User: The target is glucose-1-phosphate cytidylyltransferase.

Target sequence: MTTRLPVVILCGGKGTRLREETEFRPKPMILVGGRPLIWHIMKLYAHFGFTDFMLCLGYKGELIREYFFNYDWNHSDILLELGSKRVTRLRNSSRDEQNWRLWLIDTGQETFTGGRLKRLAPYLAESGSDLFFATYGDGVANIDIPSLLAFHLRHGKLATVTAVRPASRFGELGIEDGFVRHFQEKPQTSAGWINGGFFVLHRKVLDLIGGDETSFESEPLQQLSAMGELAVYCHEGFWQCMDTYRELELLNHLYSTGEVPWKVWE

Starting nanobody, numbered sequentially along the chain: QVQLQESGGGLVQPGGSLRLSCAASGSISDFLMIGWYRQVPGKERELVATILINGVTNFADSARGRFTISRGNAKNTVYLQMNNLKPEDTAVYYCWSVDRWRVTKQTWGQGTQVTVSS

Structure prediction before any mutation:
């Protein structure tokens, strides 16, 4: 198999903070600007030519499968011959997505993030690539993916995580030298940097994952850090996750203004 | 193995322009991306600009708006056009590439000196 540096997207989570939306669809399928959140994430990578997507499915993964299986006729004028079930595309407005290759992989309903990555091991091995991108199915950004990859290749470590400062800083009254003003008992970072996803990972990282009940963010990242094999790419640009209804409203508001900060493509 | 050879460096006054060339021993279609780093003595190499196999270009903040990167009509050359040069652009400039098929494989040129001084 020719190497094209796979993009792994973790799509299996239930999204319980958005229950009214996720009762009917998985979080990556919630619409922002009329398109599923996962589509926006994939468009970022595709803009830079990374179009081999490995989707880790779980909760309501069939809806993700159906979206992409029906993609052409939902987004094109078509002729459908009912007797033969033959479909002919008459016009195509989605030309860029025609070269996308999608691995739609059931990684289990109850599997944690690390377990989902580990279940991809055979497919990542078949790709022949030593590296892969990985990210969550719930965050959009304007990350310069080539610069992220160059950063990873420069330090040569096993893993790079992208650090971000969230747009909302509620409850995160930061510490600056001299005085501490914490409300939070367990701050994620004292400088306001958090795990933004958008990883570059060597396949060997999968060896640090114990199994289905392993969260990638716990033991595997801790071990990488202890080994000196976890580097941080600090992204100062736009990043926003969608875990709450307020965040969904924010993304749709930004889209409606015509200034879509994560839209690096036309 | 693939080799990269830079040319076009030299001495230029502030506000001037230079065009660096990077010639690959093979086709540039064999690379996922090609770009330029620069290094000031005593500092780490800094990524300046990249061009990907699909033609998308990217620039460091210090270069954006002043530099452009392009492919030549020949399948083995990449250019860095540097305009409105400043003394802080003085560095050794290295061509750098990432293999299309084995993305951990990198190739570096030997470097070309750019000096911006009055």
């Amino acid at each position: 198999m020719t190497t094209r540096l796979p993009v792994v997207i973790l799509c299996g989570g239930k999204g319980t903070r958005l229950r009214e939306e996720t009762e009917f669809r998985p979080k990556p399928m919630i619409l922002v600007g009329g398109r599923p959140l996962i589509w926006h994430i994939m468009k970022l990578y595709a803009h830079f030519g990374f179009t081999d997507f490995m989707l880790c499915l779980g909760y309501k993964g069939e809806l993700i499968r159906e979206y992409f299986f029906n993609y052409d006729w939902n987004h094109s004028d078509i002729l459908l011959e009912l007797g033969s079930k033959r479909v002919t595309r008459l016009r195509n407005s989605s030309r860029d997505e025609q070269n996308w290759r999608l691995w739609l992989i059931d990684t289990g309903q109850e599997t944690f993030t690390g377990g989902r990555l580990k279940r991809l091991a055979p497919y990542l091995a078949e790709s022949g690539s030593d590296l892969f991108f990985a990210t969550y199915g719930d965050g959009v950004a304007n990350i310069d993916i080539p610069s992220l990859l160059a950063f990873h290749l420069r330090h040569g470590k096993l893993a790079t995580v992208t650090a971000v400062r969230p747009a909302s800083r509620f409850g995160e009254l930061g510490i600056e030298d001299g005085f501490v003003r914490h409300f939070q008992e367990k701050p994620q970072t004292s400088a306001g940097w958090i795990n933004g996803g958008f990883f570059v990972l060597h396949r060997k990282v999968l060896d640090l994952i114990g199994g289905d009940e392993t969260s990638f963010e716990s033991e595997p990242l801790q071990q990488l850090s202890a080994m000196g094999e976890l580097a941080v790419y600090c992204h100062e640009g736009f990043w926003q996750c969608m875990d709450t209804y307020r965040e969904l409203e924010l993304l749709n508001h930004l889209y409606s203004t015509g200034e879509v900060p994560w839209k690096v493509w036309e | 193995q693939v080799q990269l050879q830079e040319s076009g460096g030299g001495l230029v006054q502030p506000g001037g322009s230079l065009r660096l060339s990077c010639a690959a021993s093979g086709s540039i279609s064999d690379f996922l991306m090609i770009g330029w780093y620069r290094q000031v003595p005593g500092k780490e190499r800094e990524l300046v600009a990249t061009i990907l196999i699909n033609g998308v270009t990217n620039f460091a903040d210090s270069a954006r708006g002043r530099f452009t990167i392009s492919r030549g009509n020949a399948k083995n050359t990449v250019y860095l056009q540097m305009n409105n040069l400043k003394p802080e652009d003085t560095a050794v400039y290295y061509c750098w590439s990432v293999d299309r098929w084995r993305v951990t494989k990198q190739t570096w040129g030997q470097g070309t000196q750019v000096t911006v001084s009055s």

Advisor: Every structure and binding outcome here comes from computation rather than measurement.

User: How does V103L in the binder's CDR3 change binding?

Advisor: It is predicted to erode binding sharply. Val103 rests against the target's Leu5 and Leu131, and with leucine the binder finds no reliable pose. The longer side chain may not fit this hydrophobic spot. The starting design remains the template.

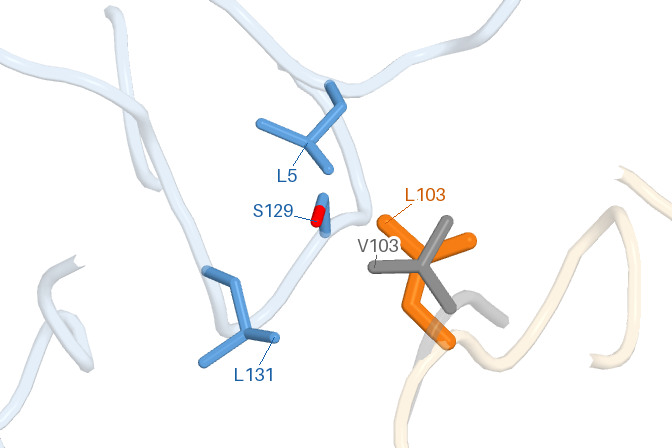
V103L beside target Leu5, Ser129 and Leu131, with the old side chain gray, the new one orange and target residues blue. Throughout, dashed lines are the polar contacts of just the one model drawn; the text counts only contacts that most of the models share.

User: How would you rate V56N, in CDR2?

Advisor: Very harmful, by prediction. Val56 lies against the target's Phe48, and the asparagine version has no dependable binding arrangement. A polar amide is probably a poor partner for that aromatic ring, so valine stays.

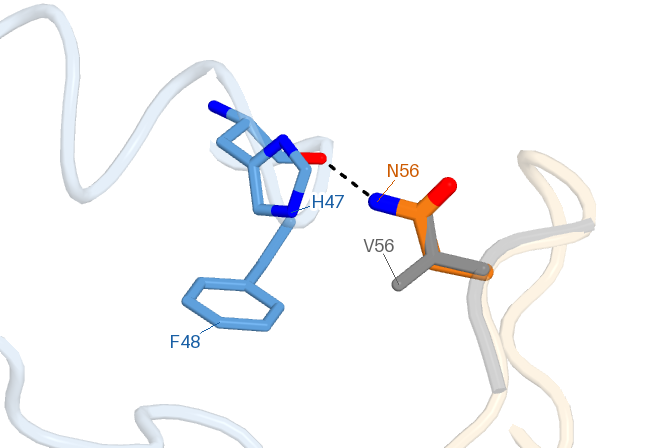
V56N near target His47 and Phe48.

User: Would the binder do better or worse after N54Q, also in CDR2?

Advisor: Much worse, the predictions say. Asn54 hydrogen-bonds to the backbone of target His47. Glutamine bonds to the backbone of Phe48 instead, and binder Asn58 loses touch with target Pro146. The extra methylene may push the loop out of place, so the swap is dropped.

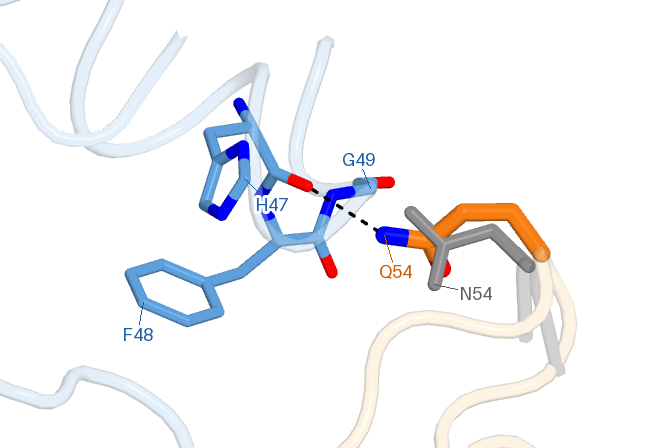
N54Q with target His47, Phe48 and Gly49.

User: Does T50V in CDR2 make the binder less sticky?

Advisor: No, it is predicted to become stickier. Threonine and valine both just graze the target's Pro146, while binder Arg45 and Asn58 stop nestling against target Arg154 and Asp144, respectively. These contacts don't explain the gain, though a methyl may suit the nonpolar surroundings better than a hydroxyl. The T50V design becomes the template.

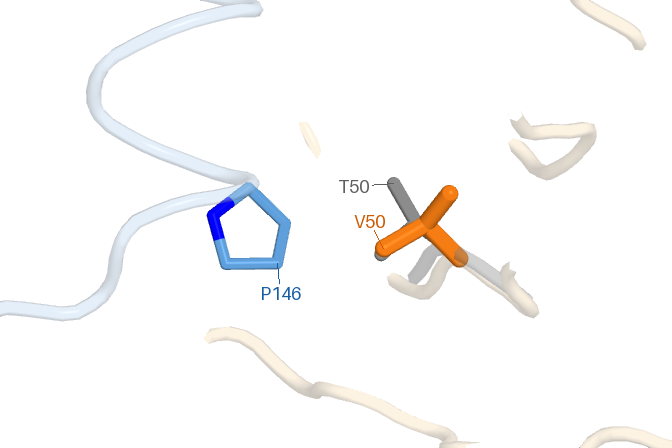
T50V next to target Pro146.

User: What does V56N do on this new template?

Advisor: It greatly weakens predicted binding. Here Val56 sits against the target's His47 and Phe48. Asparagine trades that for a hydrogen bond to the His47 backbone, which apparently cannot make up for the lost nonpolar contact. Valine is kept.

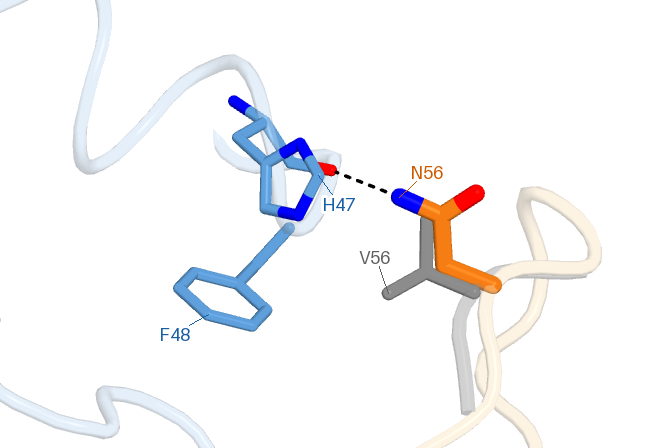
V56N on the T50V template, with target His47 and Phe48.

User: What is your rating for W101Y, in CDR3?

Advisor: Neutral, most likely. Trp101 leans on the target's Thr2, whereas Tyr101 uses its backbone to hydrogen-bond with Thr3. With predicted binding similar, the target's N-terminus seems to accept either ring. The template is unchanged.

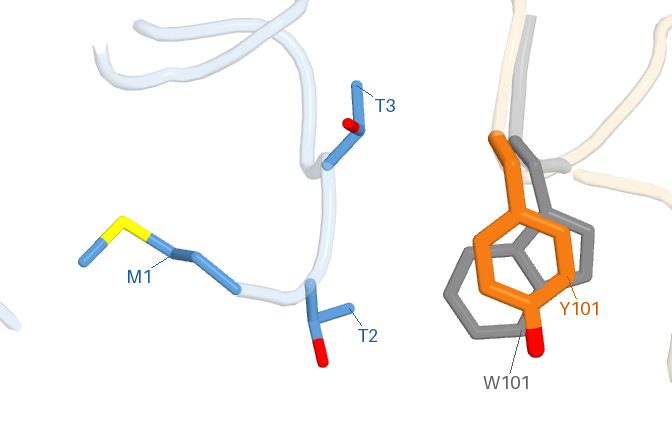
W101Y by target Met1, Thr2 and Thr3.

User: Is binding better or worse with N54L?

Advisor: Far worse, as modelled. Leucine touches the target's Gly49 but loses the hydrogen bond to His47, and binder Val56 also parts from His47. New contacts from binder Trp101 to target Arg4 and binder Thr104 to target Asp130 don't compensate. Given the glutamine result, this position seems to need both an amide and a short reach, so Asn54 stays.

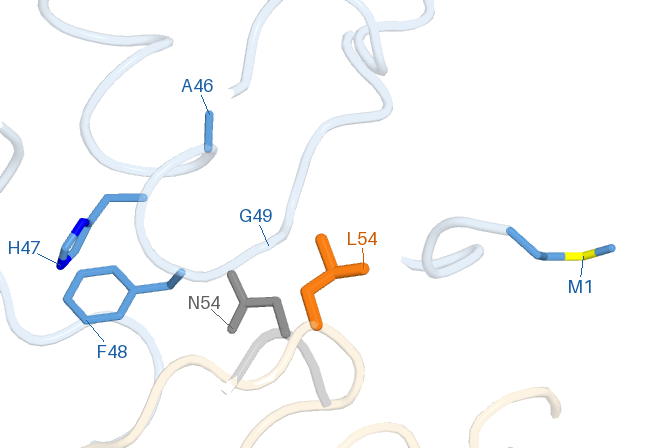
N54L among target Met1, Ala46, His47, Phe48 and Gly49.

User: With W96I in CDR3, does the binder lose its grip?

Advisor: Yes, its predicted grip is much weaker. Trp96 covers Ala150 on a target helix, and isoleucine leaves no convincing pose. Such a small target residue probably needs a broad ring to fill the space above it. Tryptophan is retained.

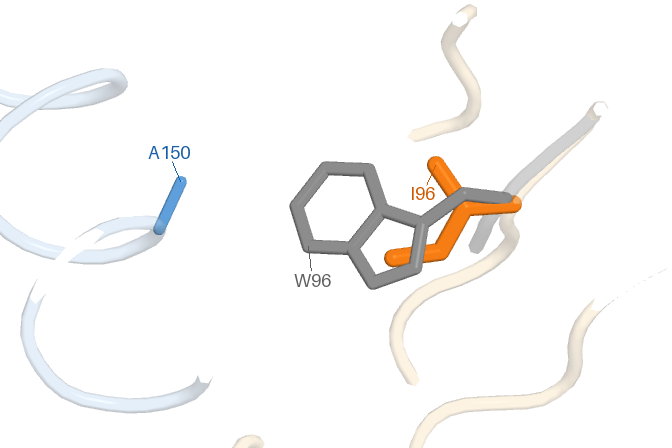
W96I laid onto the template's pose, with target Ala150.

User: How does N58S in CDR2 affect binding?

Advisor: It boosts predicted binding. Asn58 hydrogen-bonds to the target's Asp144 and Ser147. Serine keeps the Asp144 bond, gives up the other and settles against Pro146. Elsewhere, binder Arg45 regains contact with target Arg154, and binder Trp101 shifts from target Thr2 to Arg4. A smaller polar side chain may let the loop sit more snugly. The template now carries T50V+N58S.

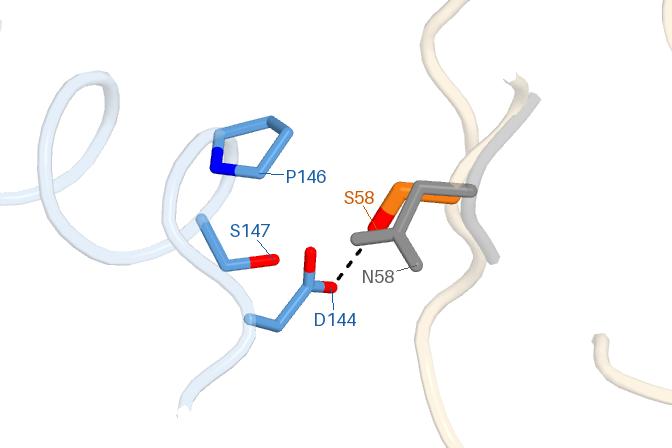
N58S with target Asp144, Pro146 and Ser147.

User: How do you rate R100T, in CDR3?

Advisor: Neutral, according to the predictions. Arg100 only brushes the target's Met1 through Arg4, while threonine rests on Arg4. Binder Arg45 also moves away from the like-charged target Arg154, with no evident benefit. The charge at position 100 seems dispensable, and the template stands.

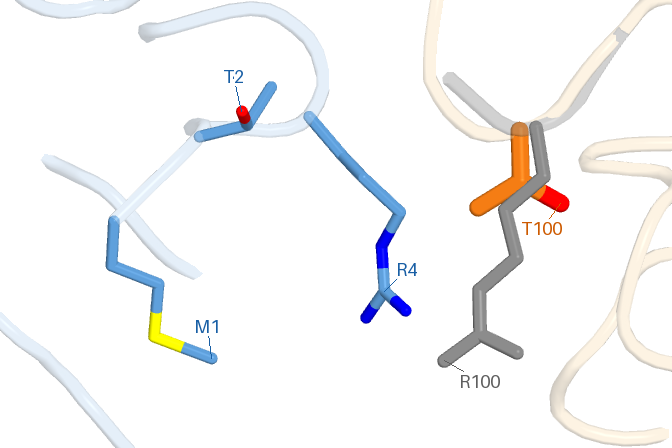
R100T near target Met1, Thr2 and Arg4.

User: Better or worse after R102D, in the same loop?

Advisor: Neither, predicted binding is similar. Arg102 hardly reaches the target's Asp130, and aspartate makes no lasting contact. Binder Arg45 loosens from target Arg154 too. Tolerating a charge reversal suggests that position 102 contributes little. The swap is not adopted.

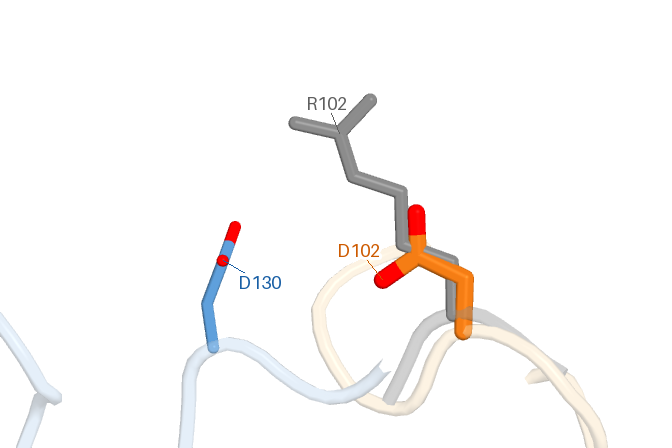
R102D and target Asp130.

User: Is the V56F variant less sticky?

Advisor: Yes, far less in the predictions. Phenylalanine keeps valine's contact with target His47 but loses Phe48. Binder Tyr37 and Ser58 gain hydrogen bonds to the target's Ala150 backbone and Ser147, yet binder Met33, Arg45 and Leu47 come away from target Pro146, Arg154 and Ser147, respectively. The bulky ring may tilt the binder. Together with the asparagine results, this argues for something compact and nonpolar, so Val56 remains.

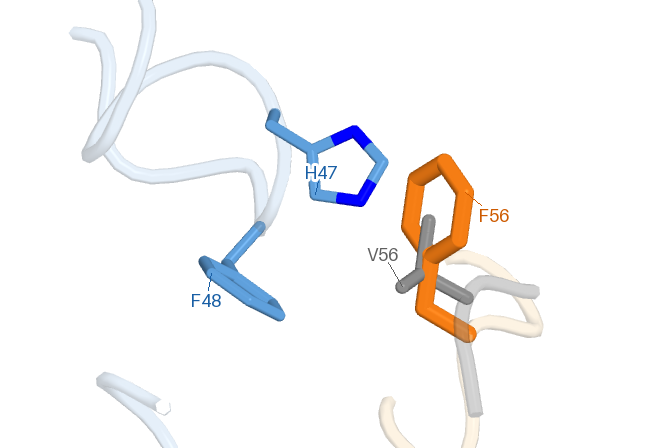
V56F against target His47 and Phe48.

User: What happens to binding with L52E, in CDR2?

Advisor: It is predicted to fall steeply. Leu52 tucks among the target's Phe48, Phe50 and Pro146, and glutamate yields no trustworthy pose. Burying a charge in that hydrophobic cluster is probably too costly. Leucine stays.

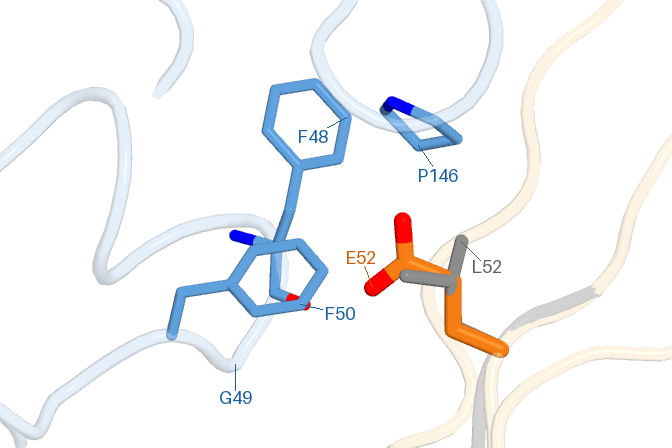
L52E laid onto the template's pose, with target Phe48, Gly49, Phe50 and Pro146.

User: What is the verdict on F59V, in CDR2?

Advisor: Its predicted effect is neutral. Phe59 only skims the target's Asp144, and valine has no consistent contact. Binder Ser58 also slips off target Pro146 without apparent cost, so that contact alone may not explain serine's advantage. The template keeps Phe59.

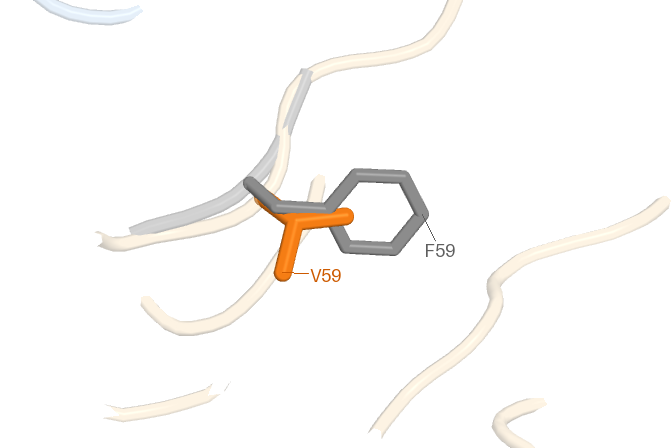
F59V, with no target residue close enough to draw.

User: Would R100K bind better or worse?

Advisor: Neither, it should be similar in predicted strength. Lysine lies against the target's Arg4, where arginine makes only glancing contact, and binder Trp101 picks up target Thr2. As with threonine, this position looks permissive. The template stays as it is.

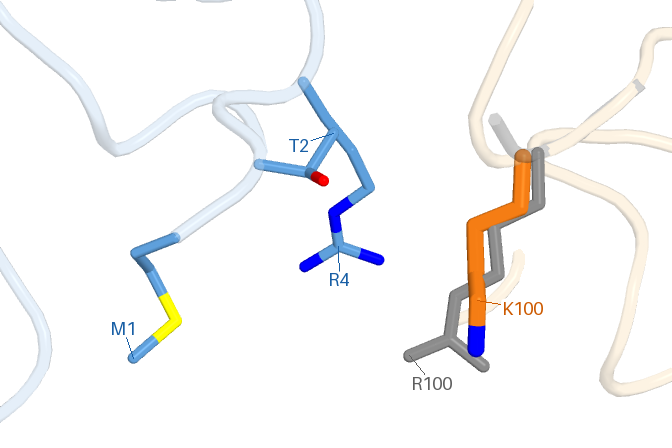
R100K near target Met1, Thr2 and Arg4.

User: Does I53Y in CDR2 reduce stickiness?

Advisor: No, the binder is predicted to be about equally sticky. Ile53 has no stable contact with the target, while tyrosine touches target Gly49 and hydrogen-bonds to its backbone. At the interface rim, that bond may merely replace one with water. Isoleucine is kept.

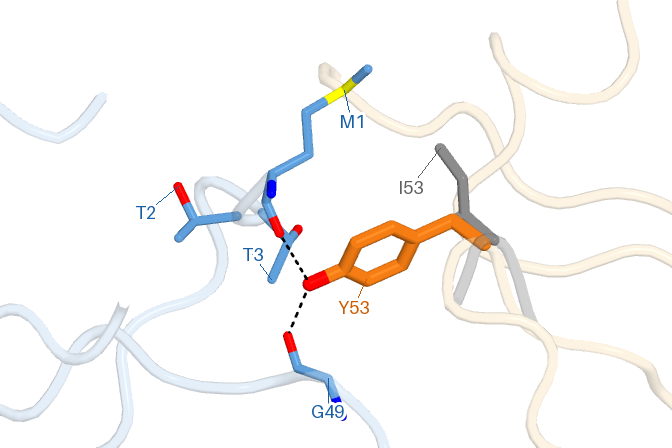
I53Y with target Met1, Thr2, Thr3 and Gly49.

User: How does D99N in CDR3 change binding?

Advisor: It leaves predicted binding about as is. Neither aspartate nor asparagine holds a contact with the target, which probably explains why removing the charge matters so little. The swap is not carried forward.

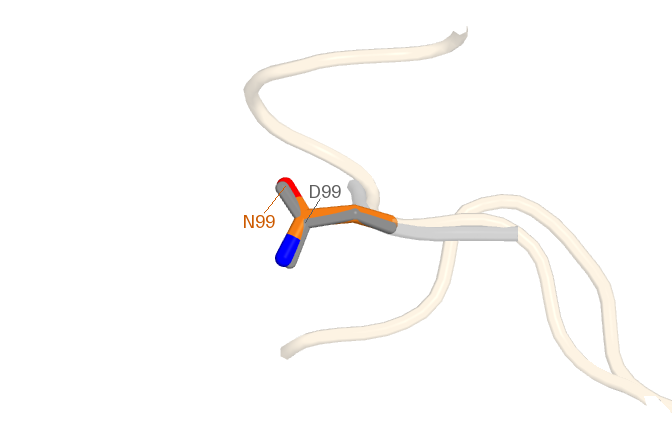
D99N, with no target residue near enough to show.

User: Which design is best overall?

Advisor: T50V+N58S, which has a confidently modelled interface and is predicted to bind far better than the start.

Its sequence is: QVQLQESGGGLVQPGGSLRLSCAASGSISDFLMIGWYRQVPGKERELVAVILINGVTSFADSARGRFTISRGNAKNTVYLQMNNLKPEDTAVYYCWSVDRWRVTKQTWGQGTQVTVSS

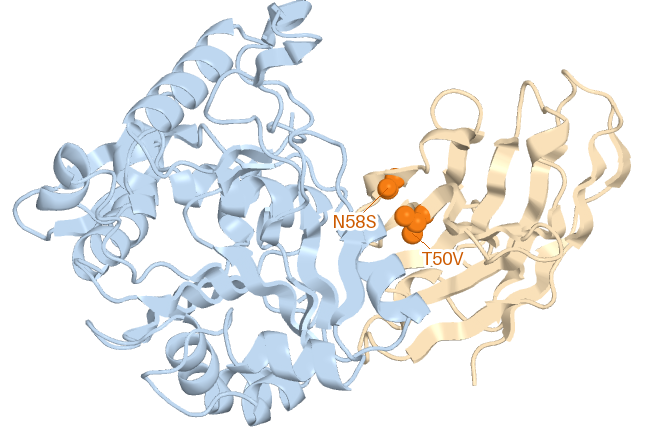
The final complex, with the target pale blue, the binder pale orange and the side chains that differ from the start as orange spheres.

User: What does this target want from a binder?

Advisor: The predictions favor a closely fitted, largely nonpolar surface with short polar anchors. In CDR2, that means hydrophobic Leu52 among the target's Phe48, Phe50 and Pro146, compact Val56 against target His47 and Phe48, and Asn54 bonding to the His47 backbone. They prefer valine to threonine at binder position 50, and serine to asparagine at 58, facing target Asp144. In CDR3, they favor broad Trp96 over target Ala150 and small Val103 against target Leu5 and Leu131.

Binder Leu32, Met33, Val98 and Gln106 also line the interface, at the target's Phe50 and its helix from Pro146 to Leu153, but their preferences are untested. Binder positions 53, 59 and 99 through 102 tolerate the swaps tried without gaining from them.

The predictions warn against charge at binder position 52, a longer or nonpolar side chain at 54, polarity or bulk at 56, a smaller side chain at 96 and a longer one at 103. An added hydrogen bond does not appear to repay a disturbed fit.